The target is a putative glutamine amidotransferase from unclassified Verrucomicrobiota. Its binding site is a largely helical surface where hydrophobic side chains lie among charged and polar ones.

Target sequence: MKWLVTRGVSRAASRRYEDWLARLDIQCAVVHPGGRLPGTLNGYSALLLTGGGDVNPSLYGDRRGSDTGDIDDRRDQTELRLIGAFISERKPVFGICRGLQVLNVALRGRLIQHVPAWLEERGAREEHRKLGDQDSSHGLNLREGTRFADALAAIRDVNSAHHQALDPARLGNNLRVAALSPAGVIEAVEGTDATPALLGVQWHPERMPFDHPASSGLLRYMQELAARAGV

Starting minibinder, 77 residues: QILFVVAADKILTNPDLAKKYLKELKKKGHKKLAKELKKVIKALKKGDYDEEALGFWITFNEEDSEEALKLMQKVVS

A model of the two together, with the target as the first chain:
Amino acid sequence: MKWLVTRGVSRAASRRYEDWLARLDIQCAVVHPGGRLPGTLNGYSALLLTGGGDVNPSLYGDRRGSDTGDIDDRRDQTELRLIGAFISERKPVFGICRGLQVLNVALRGRLIQHVPAWLEERGAREEHRKLGDQDSSHGLNLREGTRFADALAAIRDVNSAHHQALDPARLGNNLRVAALSPAGVIEAVEGTDATPALLGVQWHPERMPFDHPASSGLLRYMQELAARAGV
Amino acid sequence: QILFVVAADKILTNPDLAKKYLKELKKKGHKKLAKELKKVIKALKKGDYDEEALGFWITFNEEDSEEALKLMQKVVS
């Protein structure tokens, strides 16, 4: 069984996700924005939502802020359809970076449109954007009592390359916070017990050294979730 | 209770469910959302309804009506 993987316009970015999956021999098929969707989910064991530009704020009932850009409406629609279809068939949905954000939005959550401004309003500093050509990094606080924390206790720090994040004031239905940055930015969510195969992370495991627990540890955990859904 | 994203997907891809939901929206006075759903129903004949589906989704979330959500969940149950 293979995973269905979404992509944006960058082939190089898409290849990083494919190469990351290949490290554990996970077979995948890639869906392009506006491309042909599979007629059936038979043969797919999971959906992987990948990184990219900003989700259209109108999809979570907000006006577009001045820092929101790189919107791709066709990608947004494709991914919302796939999320609905996979959840309907009780199949896992995994989100990475933008993929976490669109999963939250599909579940009626909201986004912080610009993390630097949100942190400044709270008297806090924390870098989540790229520093030149390099991802930034920060610590990770796992939320006690989550399945995520039990499975992935070794993760202590992550890379970062994003300017939007999940809004803690309006989290998507059937999601719970699994990890936070030290300044309180949501870095991971998991599905509640009614939807246990939903998982999203805000960092970029596909860009980390594979032996880092935030990369290979996370991928092994996702693979376990996909294997359980198969039964 | 069926999740919104699942219910919406069923409505936007099944003409019979979409027409049933349209009837309920009109009955309860959800005029703007009914107008957007009508566009989707017409576009389903063409096979490429992505723009109309997105318009419906945007309108639904801008209005943020609990009644419209409950009606949708009932229709697809």

All structures are predictions, and every binding outcome is computed from them rather than measured. Each variant is made from, and compared with, the best design so far, called the baseline. Residues belong to the binder unless marked as the target's.

## Variant 1

L3R+F4Y alters a loop leucine lying against target L107 and N174, and a helix 1 phenylalanine resting on target R108. Predicted binding is greatly reduced, and the starting design remains the baseline. The variant cannot be placed reliably. A charge beside the target leucine may be unfavorable, although the tyrosine could also be responsible.

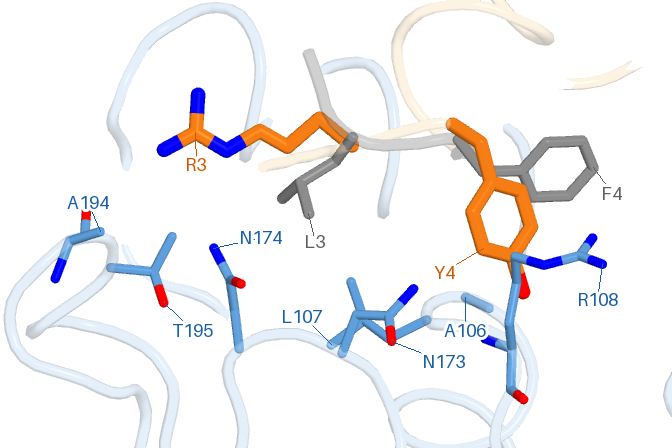
L3R+F4Y is overlaid on the baseline pose near target L107, R108 and N174, with old side chains gray, new ones orange and target residues blue. The close-ups each come from a single predicted structure, whose polar contacts are dashed; some don't hold up in repeat predictions, and the text doesn't count them.

## Variant 2

D16K+D50A replaces two aspartates: D16 in helix 2 has no stable target contact, while D50 in helix 4 touches target Q77. The pair is predicted to be advantageous and enters the baseline. A50 still meets target Q77, and K16 has no consistent partner. Elsewhere, T13 gains contact with target R81 and L3 loosens from target N174. Removing a negative charge near target D73 may help, but neither mutation is tested alone.

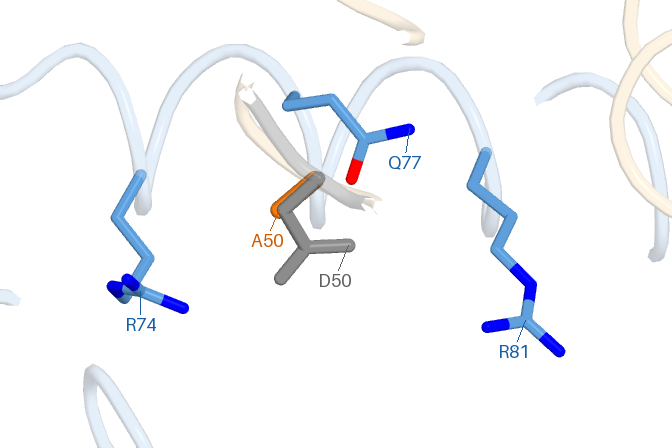
D50A is shown with target R74, Q77 and R81.

## Variant 3

F4A+V5M+W57I changes three hydrophobic residues. F4 contacts target R108, V5 sits against target G84 and A106, and W57 in helix 4 covers target L59 and L80. The combination is predicted to be severely damaging and is dropped. No dependable binding mode emerges. Losing two aromatic rings may leave gaps, and methionine may crowd the space that valine fills.

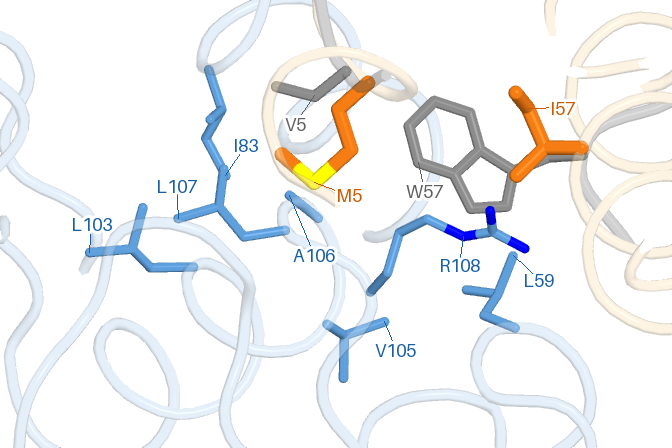
V5M and W57I are superimposed on the baseline pose beside target L59, I83 and A106.

## Variant 4

In I58E+N61Q, the original isoleucine touches target S58 and L59, and the asparagine hydrogen-bonds to target R108 and the backbone of target L59. Predicted binding is sharply reduced, so the baseline stands. The new contacts are uncertain, but glutamine's extra methylene could push its amide out of position for both hydrogen bonds.

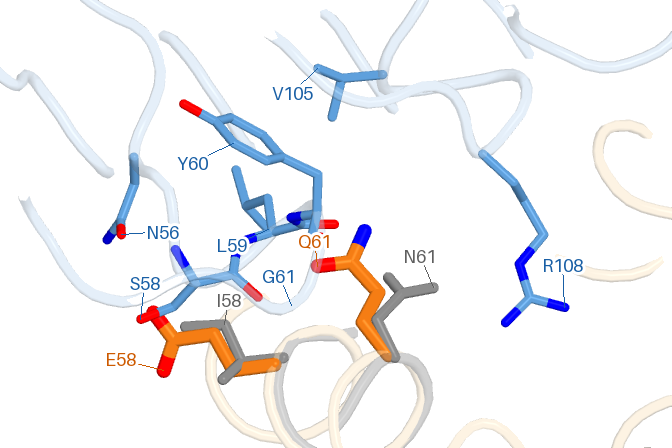
I58E+N61Q is laid over the baseline pose near target S58, L59 and R108.

## Variant 5

D64Q+L69Q replaces a loop aspartate that forms a salt bridge with target R108, and a helix 5 leucine that grazes the same arginine. This variant is predicted to be highly damaging and is set aside. Its position on the target is unresolved. Neutralizing the aspartate is a plausible cause, though a polar residue at 69 might also disturb the binder's own packing.

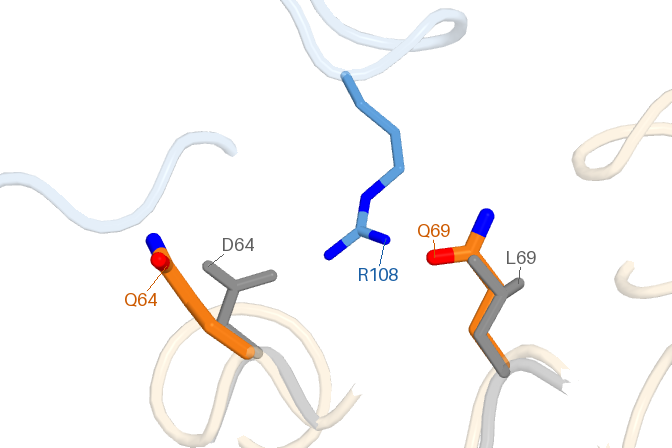
D64Q+L69Q is overlaid on the baseline pose beside target R108.

## Variant 6

L3F+F4W+D64E enlarges three side chains. L3 lightly brushes target I87, L107 and N174, while F4 and D64 both engage target R108. With predicted binding much reduced, none of these mutations is kept. The model finds no convincing arrangement. Each residue retains its chemical class, which suggests that size and reach matter in this region.

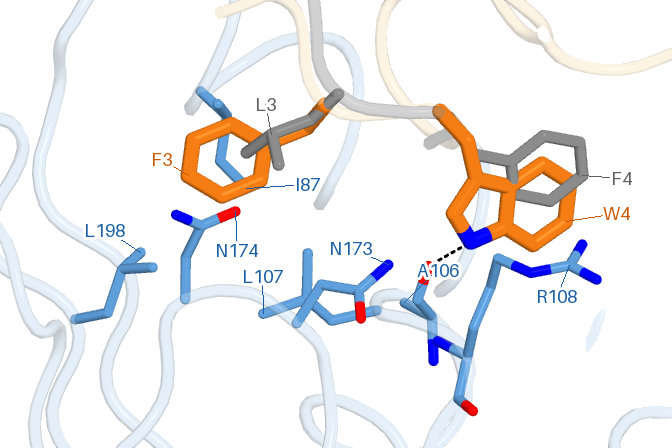
L3F and F4W appear with target I87, L107, R108 and N174.

## Variant 7

D9T+F60Y changes D9, which meets target G84 from helix 1, and F60, which only just reaches target R108 from helix 4. The pair is predicted to be strongly damaging and is discarded. There are no reliable contacts to explain this. Threonine's branching may strain helix 1, or the tyrosine hydroxyl may lack a partner.

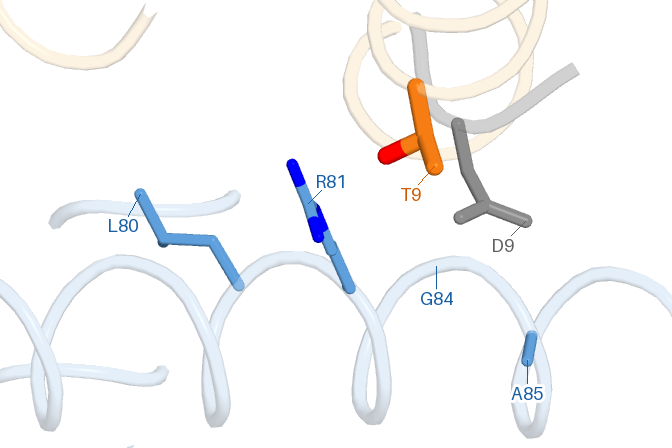
D9T is shown among target L80, R81, G84 and A85.

## Variant 8

L3E+F4W+W57Y combines changes at the peripheral L3, at F4 beside target R108, and at W57 over target L59 and L80. Predicted binding is heavily reduced, leaving the baseline in place. The complex is poorly defined. Tyrosine may cover the two target leucines less fully than tryptophan does, but its effect cannot be separated from the others.

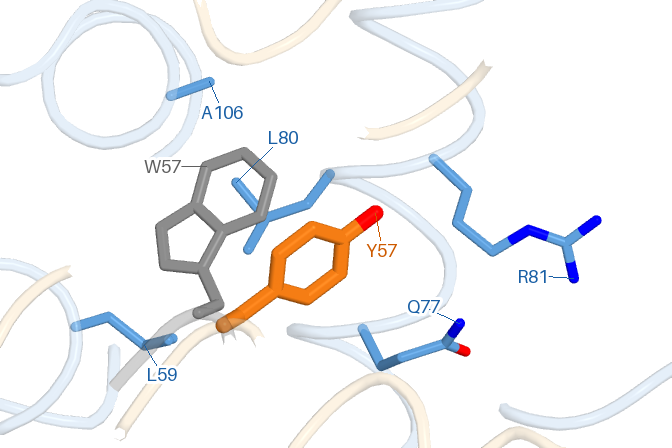
W57Y is drawn with target L59, L80 and A106.

## Variant 9

L3H+T13V+W57F affects the marginal contact of L3 around target L107, the contact of T13 with target R81, and the packing of W57 against target L59 and L80. The set is predicted to be very damaging and is not retained. No trustworthy placement results. Even a nonpolar ring may be too small a substitute for tryptophan, and valine removes a hydroxyl beside the target arginine.

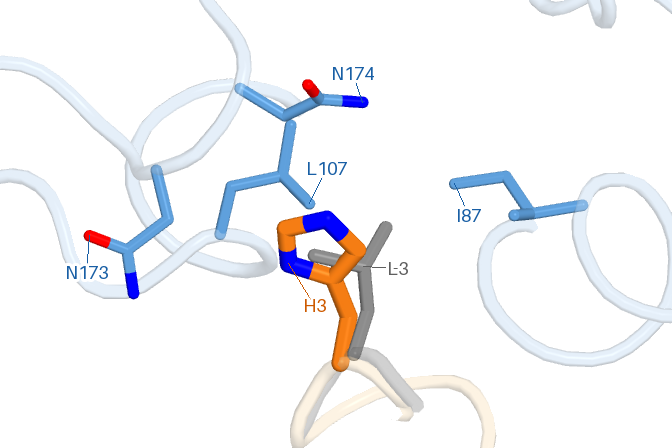
L3H is superimposed on the baseline pose near target I87, L107 and N174.

## Variant 10

F4Y+I58Q+D64P replaces two partners of target R108, together with the isoleucine next to target S58 and L59. Predicted binding is markedly reduced, and the baseline carries on. The variant's orientation is uncertain. Proline cannot form the salt bridge and restricts the loop backbone, either of which could contribute.

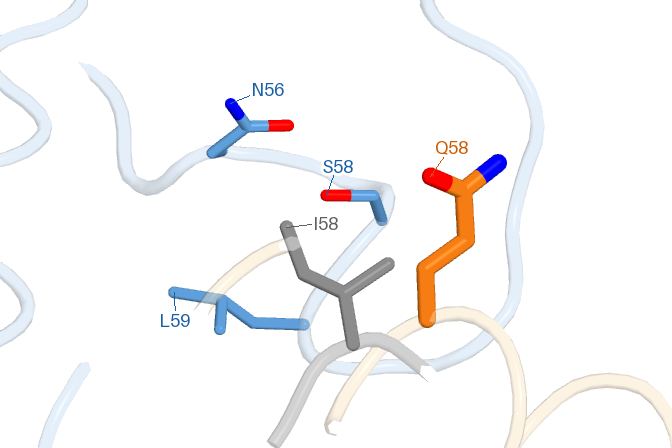
I58Q is shown beside target N56, S58 and L59.

## Variant 11

V5Y+N61D changes the valine nestled against target G84 and A106, and the asparagine that links target L59 and R108. These mutations are predicted to be severely damaging and go no further. Their contacts cannot be assigned with confidence. Tyrosine may be too bulky for so close an approach, while aspartate lacks the amide that could donate a hydrogen bond to the target backbone.

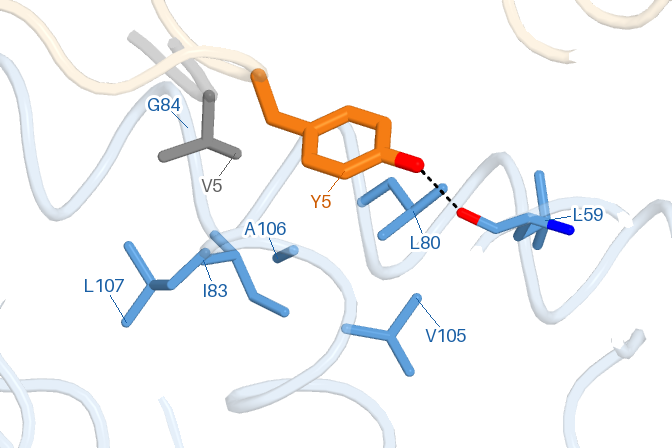
V5Y appears among target L80, I83, G84 and A106.

## Variant 12

V6S+L54S+W57T introduces three small hydroxyl-bearing residues. In the baseline, V6 contacts target I87 and S88, L54 contacts target L59, D73 and Q77, and W57 spans target L59 and L80. Predicted binding is greatly reduced, and the variant is dropped. It adopts no well-defined position, probably because both contacting helices lose nonpolar surface.

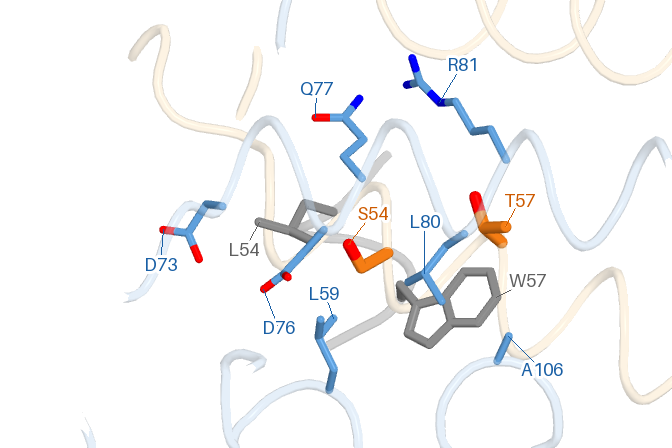
L54S and W57T are drawn with target L59, D73, Q77 and L80.

## Variant 13

A50M+A53N enlarges two helix 4 alanines that both touch target Q77. The pair is predicted to be damaging, though less so than the preceding variant, and the baseline is retained. M50 and N53 still meet target Q77, but T13 loses contact with target R81. The longer side chain at 50 or the polar one at 53 may shift how the binder sits.

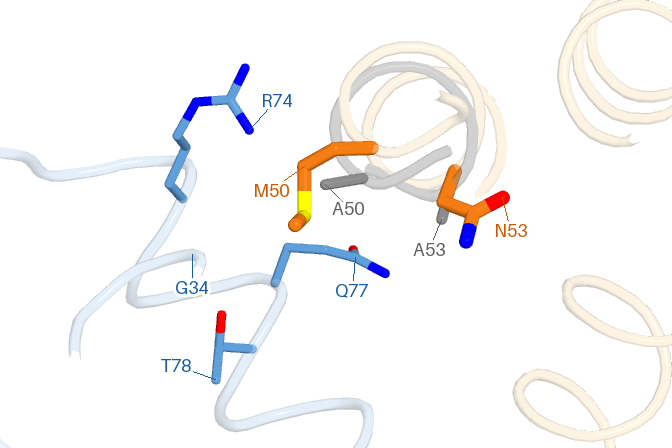
A50M+A53N is shown with target R74, Q77 and T78.

## Variant 14

D9E+L54V+I58K changes D9 at target G84, L54 at target L59, D73 and Q77, and I58 at target S58 and L59. Predicted binding is improved, and all three mutations join the baseline. E9 now reaches target R81 and A85 as well as target G84. V54 keeps only target D73 and K58 only target S58, while A50 adds target D73 and R74. Glutamate's reach toward the arginine may help, and a smaller residue at 54 may let helix 4 settle closer, but their separate effects are unknown.

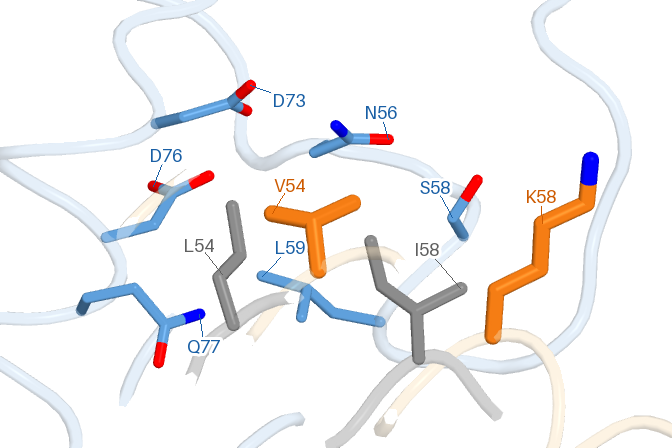
L54V and I58K appear with target S58, L59, D73 and Q77.

## Variant 15

T13N+A53V+L69F replaces T13 beside target R81, A53 beside target Q77, and L69, which skims target R108. The combination is predicted to be advantageous and becomes the baseline. N13 adds a hydrogen bond to target R81, V53 stays against target Q77, and F69 has no persistent target contact. V54 also gains target L59, and W57 gains target A106. The new hydrogen bond and snugger packing along helix 4 are plausible causes, though no single mutation can be credited.

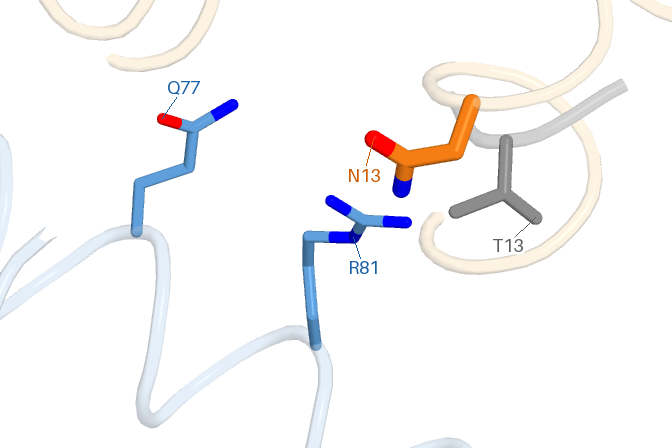
T13N is shown with target Q77 and R81.

## Final design

Variant 15 is the best design overall, with predicted binding greatly improved over the start. It carries D9E+T13N+D16K+D50A+A53V+L54V+I58K+L69F.

Final sequence: QILFVVAAEKILNNPKLAKKYLKELKKKGHKKLAKELKKVIKALKKGDYAEEVVGFWKTFNEEDSEEAFKLMQKVVS

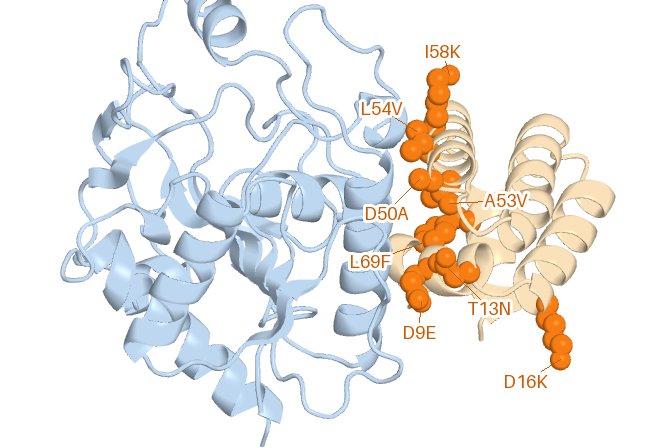
The final complex shows the target in pale blue and the binder in pale orange, with side chains that differ from the start as orange spheres.

## What the target wants from a binder

Because every variant combines mutations, preferences at single positions are inferences. The predictions favor a hydrophobic center, with tryptophan at 57 over target L59, L80 and A106, and compact valines at 5 and 6 against target I83, G84, I87 and S88. Around target R108, they favor phenylalanines at 4 and 60, a salt-bridging aspartate at 64, and an asparagine at 61 that also bonds to the backbone of target L59.

The surrounding positions offer more room for change. Target R81 appears to suit glutamate at 9 and a hydrogen-bonding amide at 13. Small nonpolar residues at 50, 53 and 54 fit along target D73, R74 and Q77, and lysine is accommodated at 58 beside target S58.

The predictions argue against shrinking W57, enlarging V5, making the hydrophobic center polar, or pairing methionine at 50 with asparagine at 53. They also favor leaving L3, F4, N61 and D64 alone, since every variant that alters one of them, even conservatively, has much lower predicted binding.